Mutating a nanobody against an ArsR family protein

The target is an ArsR family regulatory protein from Maritimibacter.

Target sequence: MTAPDNRTLDLFEALGHPLRLRMVEMMAAVDDLACTTLEAELPIAKSTISYHVKILSQAGLIDVRRDGRWFNYRLRRDVLKDQLTDFAASLDQPRAASDARYSPAGAAGKRAG

Starting nanobody, numbered sequentially along the chain: QVQLQESGGGLVQAGGSLRLSCAASGNISKDALLGWYRQAPGKEREFVASINGDRSTDYADSVKGRFTISRDNAKNTVYLQMNSLKPEDTAVYYCAVGFGLYGRRERRYPYWGQGTQVTVSS

In silico complex, binder last:
Amino acid sequence: MTAPDNRTLDLFEALGHPLRLRMVEMMAAVDDLACTTLEAELPIAKSTISYHVKILSQAGLIDVRRDGRWFNYRLRRDVLKDQLTDFAASLDQPRAASDARYSPAGAAGKRAG
Amino acid sequence: QVQLQESGGGLVQAGGSLRLSCAASGNISKDALLGWYRQAPGKEREFVASINGDRSTDYADSVKGRFTISRDNAKNTVYLQMNSLKPEDTAVYYCAVGFGLYGRRERRYPYWGQGTQVTVSS
């Protein structure tokens, strides 16, 4: 069994928080999300929003654009999609009829012949 | 700011048709998952239909073959064509914008409209 790489771990750590997952969901449906939208929709302090945005940014999942005093967030949708697709694909087995390296537990292949 | 506005609801006789529209504000992703839900009096809100960025669709069994969802990304608008309407289709219809390729759970849709009433008389 192959351990996931650091990118995969960073991804799941970044998304493994209810607020960060919700923020990503809000960003995923739009091209750009104003920081004021997060502040209006989430019942948490601005400093807490900033903390979680920083974690998402450090994980490489979002772009942060400054427009004067305001921030706009953009989900790196292709990055996130590619990482999740790669992880899911790493779990696939080749389409092969059988693998002789494995046998059922308790098989009497030698004995039953 | 994401705002959704439904229109096209109203009163219609059984067997009739309606087309619902939902205009979304500016920045909806071309890859967004767009959906319609409905809520009849005294019932929980239920999934009706969805269409993703690849234009793949999903329909609740109760509306398959009668309802068609479509999208116009240039207008940031999602449509629900409702044919062969039945009294049990009477409900407030909500448009929703979310993410992903498919999914019927309301959590997948961060943004919701205010709803438009559809009433089907027998």

All structures and binding effects here are model predictions, so experiments might show something different.

The first mutant is G26T/S29N/Y111W. Binder G26 has no steady contact, S29 touches target A29, V30 and R77, and Y111 touches target M26, A29 and V30. It is predicted to bind better and is kept. T26 meets target V30, N29 hydrogen-bonds to target D31, and W111 shifts toward target L33, T37 and E41 while holding M26. The larger ring may bury more surface, but any of the three could contribute.

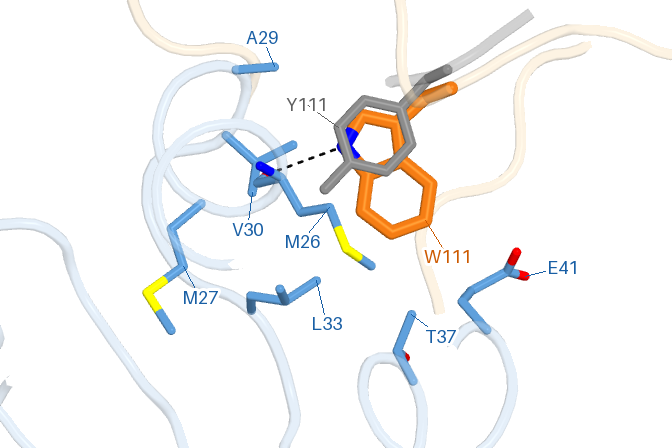
Y111W, with the old side chain gray, the new one orange, and target residues including M26, L33, T37 and E41 blue. In every panel, a dashed line is a polar contact in that particular model; only those that persist from model to model count as bonds in the text.

N27H/I28W/N29K changes CDR1, where N27 pairs backbones with target D31, I28 grazes target residues 29 to 31, and N29 hydrogen-bonds to target A29 and D31. Predicted binding is far weaker. The nanobody cannot be placed reliably, so no contacts explain the loss.

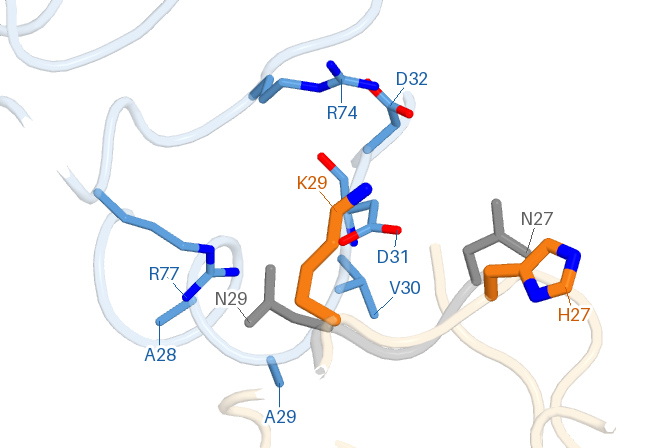
N29K and N27H, laid onto the earlier pose near target A29, D31 and R77.

In N29S/R55G/R107A, the outgoing N29 bonds to target D31, R55 has no steady partner, and R107 brushes target R22 and E25. The mutant is inferior by the score. S29 trades the bond to target D31 for one to R77, a plausible cause, since G55 and A107 had little contact to lose.

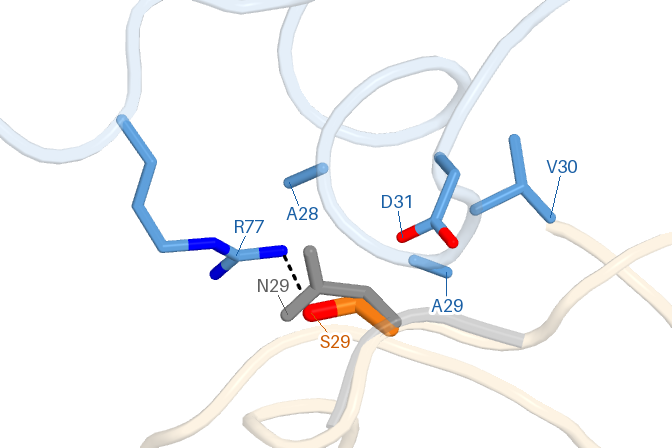
N29S beside target A29, V30, D31 and R77.

N27R/R107A/P110I replaces N27 against target D31, R107 near target E25, and P110 on target M26. The result is a predicted gain, and all three are carried forward. R27 keeps the backbone bond, A107 has no steady contact, and I110 stays on target M26. Binder W111 swaps its hydrogen bond from the target M26 backbone to E41. Arginine may suit the acidic target loop and isoleucine the nonpolar methionine, though neither is tested alone.

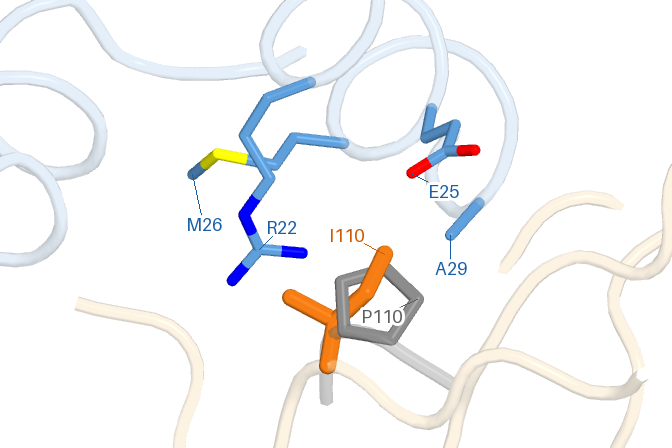
P110I beside target R22, E25 and M26.

I28L/V97L/I110S alters I28 and V97, which both skim target A29, and I110, which rests on target M26. It is predicted to bind far worse. L28 remains peripheral, L97 meets target A29, and S110 leaves target M26 to hydrogen-bond with R22. That polar bond probably does not replace the lost nonpolar contact.

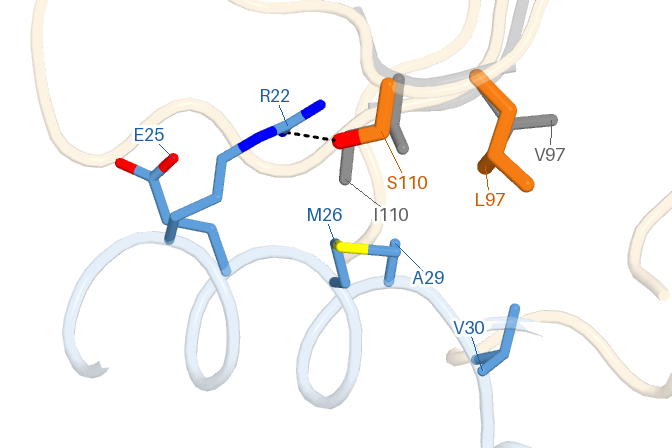
I110S and V97L near target R22, M26 and A29.

F99L removes a CDR3 ring lying against target A28 and A29. Predicted binding is about the same, and F99 stays. L99 contacts target E25 and A28, while binder W111 loses its contact with target T37 and its bond to E41. A nonpolar side chain without a ring seems sufficient here.

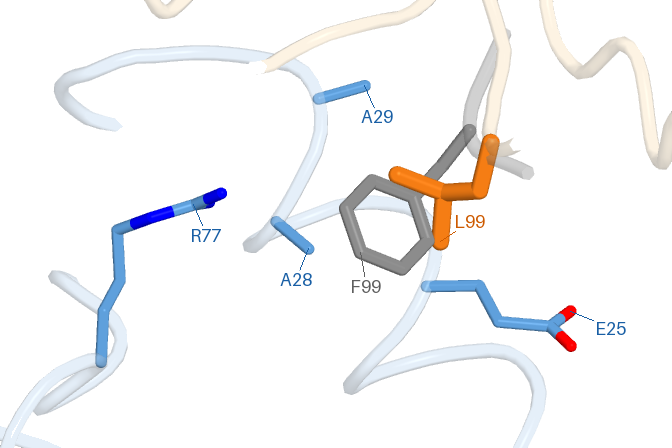
F99L beside target E25, A28 and A29.

R27Y/K30R/R108G changes R27, backbone-bonded to target D31, K30, which has no steady partner, and R108, now salt-bridged to target E25. A large predicted loss follows. Y27 touches target D31 without the backbone bond, binder T26 loses target V30, and R30 and G108 make no steady contact. Either the loosened CDR1 or the change at binder 108 could be responsible.

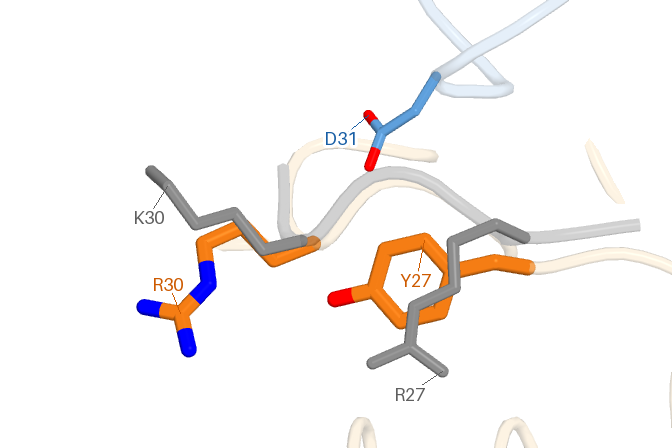
R27Y and K30R with target D31.

R108Q alone replaces the arginine that pairs with target E25. The mutant is superior by the score and becomes the best design so far. Q108 has no steady target contact, while binder N29 gains a hydrogen bond to target R77. The salt bridge appears dispensable, which points toward CDR1, or glycine's flexibility, in the previous loss. The benefit here may be indirect.

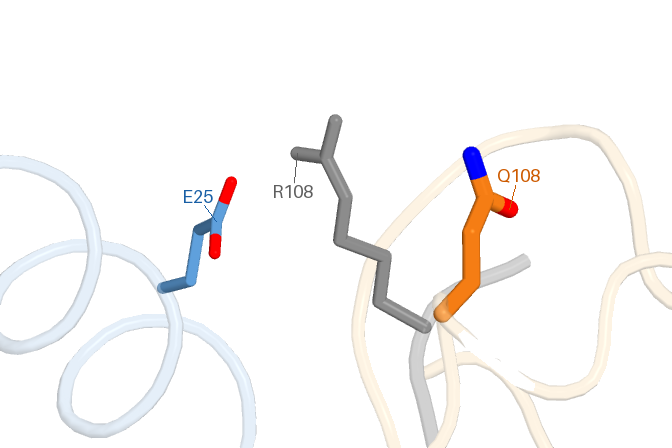
R108Q with target E25.

R27L/I28L/F99L acts on R27 at target D31, the lightly touching I28, and F99, now on target E25 and A28. Predicted binding is much weaker. The leucines largely preserve these contacts, but binder N29 loses its bond to target R77 and W111 loses target L33. Since F99L alone was neutral earlier, the CDR1 changes are the likelier cause.

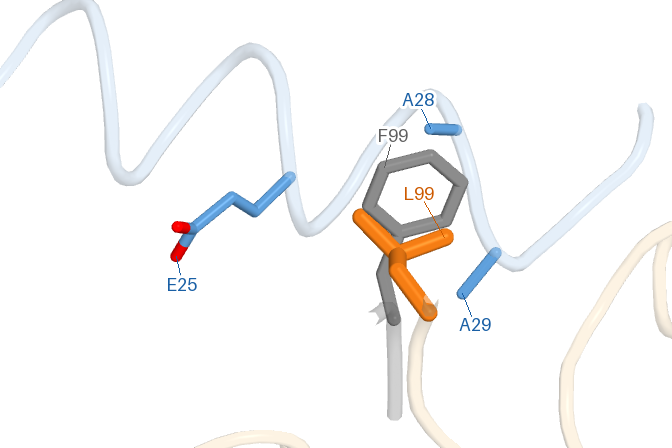
F99L near target E25, A28 and A29.

I28S/N29K/D31H replaces the peripheral I28, the N29 that bonds to target D31 and R77, and the binder's own D31, which grazes target R77. It is far inferior by the score, and no dependable binding geometry emerges. Lysine might be repelled by target R77, but its effect is not isolated.

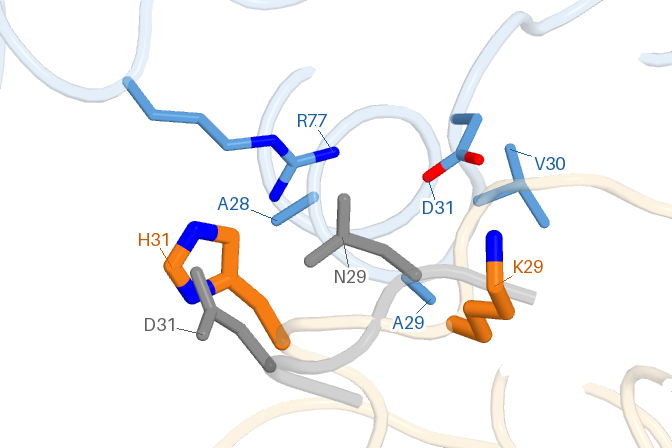
N29K and binder D31H, laid onto the earlier pose near target D31 and R77.

In G98T/F99L/I110K, the original G98 skims target A29, F99 touches target E25 and A28, and I110 covers target E25 and M26. The predicted loss is large. The complex is too uncertain to read contacts from, though crowding at binder 98 or a charge beside target M26 could be unfavorable.

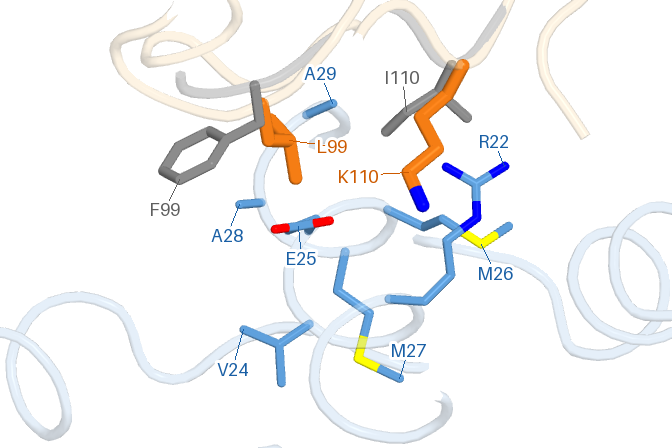
I110K and F99L, laid onto the earlier pose near target E25, M26 and A28.

N29Q lengthens by one carbon the amide side chain that bonds to target D31 and R77. It is predicted to bind far worse. Q29 keeps both bonds and adds packing against target A29 and D31, so the contacts do not explain the result. Holding a more flexible side chain in place may carry a cost.

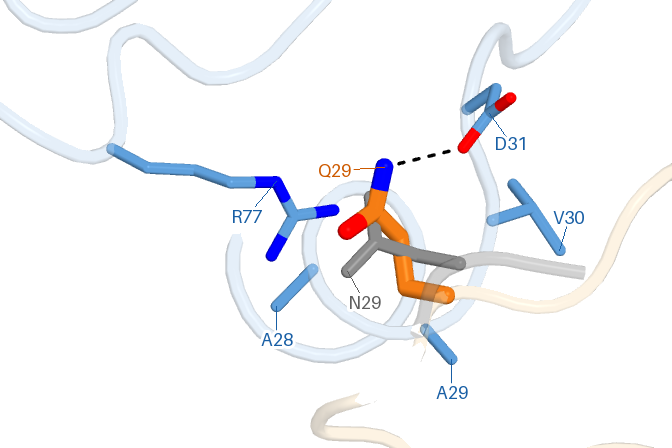
N29Q among target A29, V30, D31 and R77.

N29H/F99E/I110V changes N29 at target D31 and R77, F99 on target E25 and A28, and I110 on target E25 and M26. Predicted binding is again much weaker. H29 lacks both side-chain bonds, E99 makes only glancing contact, and V110 keeps its partners and adds target R22. The missing bonds and repulsion between binder E99 and target E25 may both contribute.

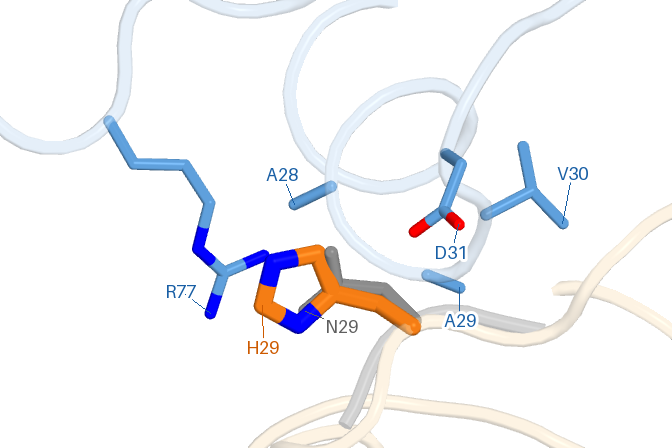
N29H beside target V30, D31 and R77.

I28T/G98P/I110T replaces I28 and G98, both just within reach of target A29, and I110 on target E25 and M26. This gives a large predicted loss. T28 stays marginal, P98 and T110 have no steady contact, and binder F99 moves from target A28 to M26. Proline may reshape CDR3, while threonine offers less nonpolar surface.

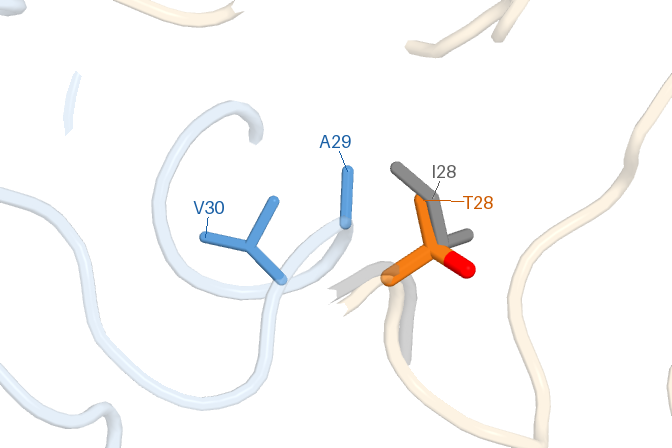
I28T near target A29 and V30.

R27L/F99Y/I110N alters R27 at target D31, F99 at target E25 and A28, and I110 at target E25 and M26. By the score it is far inferior. L27 and Y99 retain their contacts, N110 keeps only target M26, and binder N29 loses its bond to target R77. Removing charge at binder 27 or adding polarity at 110 may be the cause.

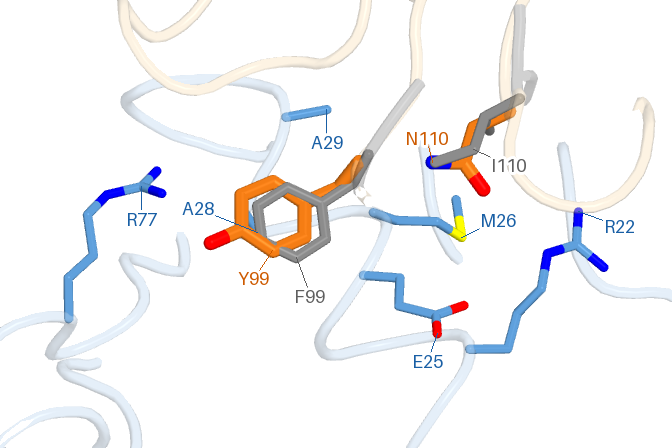
I110N and F99Y near target E25, M26 and A28.

R27K/I28M/G98P changes R27 on target D31, along with I28 and G98, which brush target A29. The mutant is predicted to bind much worse. K27 keeps the backbone bond and M28 reaches target V30, but P98 has no steady contact and binder I110 loses target M26. Binder F99 shifts as in the other G98P mutant, suggesting that proline distorts CDR3.

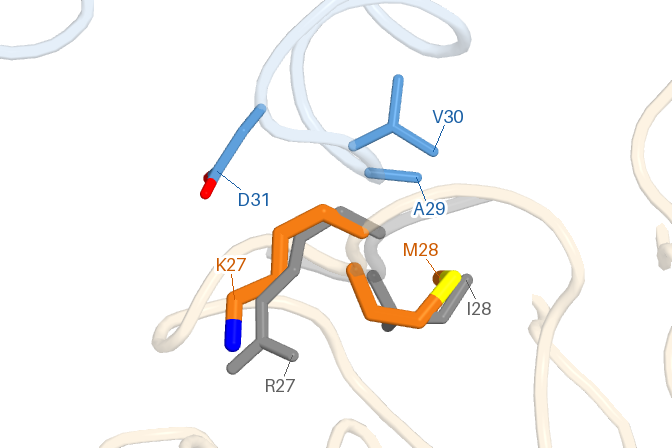
R27K and I28M beside target A29, V30 and D31.

N29Y puts a ring in place of the amide that bonds to target D31 and R77. Predicted binding is weaker. Y29 keeps the backbone bond to target A29 but loses both side-chain bonds, and binder W111 loses its bond to target E41. Tyrosine costs less than glutamine did, so asparagine's particular fit probably matters more than size or bonding alone.

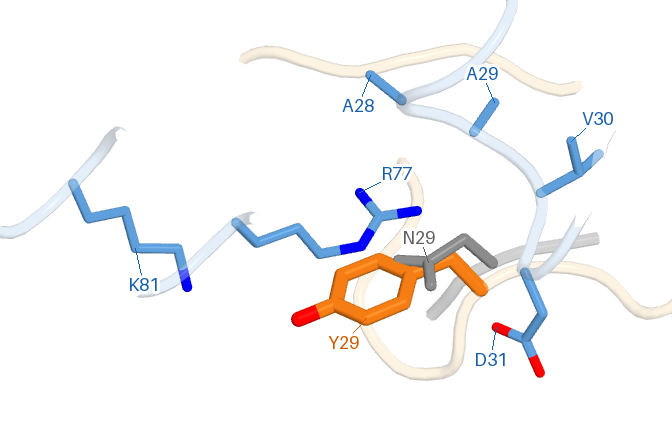
N29Y among target A29, V30, D31 and R77.

The best design overall is G26T/N27R/S29N/R107A/R108Q/P110I/Y111W. It is predicted to bind far better than the start, with a confidently modelled interface.

Final sequence: QVQLQESGGGLVQAGGSLRLSCAASTRINKDALLGWYRQAPGKEREFVASINGDRSTDYADSVKGRFTISRDNAKNTVYLQMNSLKPEDTAVYYCAVGFGLYGRREAQYIWWGQGTQVTVSS

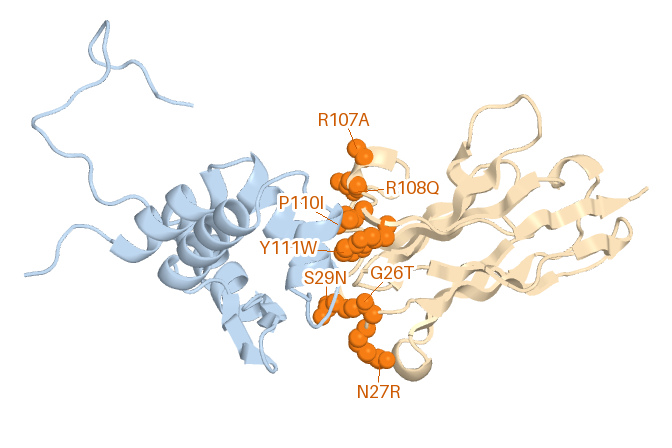
The final complex, with the target pale blue, the binder pale orange, and side chains that differ from the start as orange spheres.

The predictions favor a CDR1 that pairs its backbone with target A29 and D31. The clearest preference is asparagine at binder 29, bonding to target D31 and R77. Threonine at binder 26 meets target V30 and arginine at 27 lies against target D31, though both arrived alongside other mutations.

In CDR3 they favor nonpolar side chains: phenylalanine or leucine at 99 against target E25 and A28, isoleucine at 110 on target M26, and tryptophan at 111 spanning target M26, V30, L33 and T37 and bonding to E41. Glutamine at binder 108 is preferred to a salt-bridging arginine. Replacing binder N29 is best avoided. So, on the evidence of combined mutants only, are polar residues at binder 110 and substitutions of R27, I28 or G98, even though the last two make little contact with the target.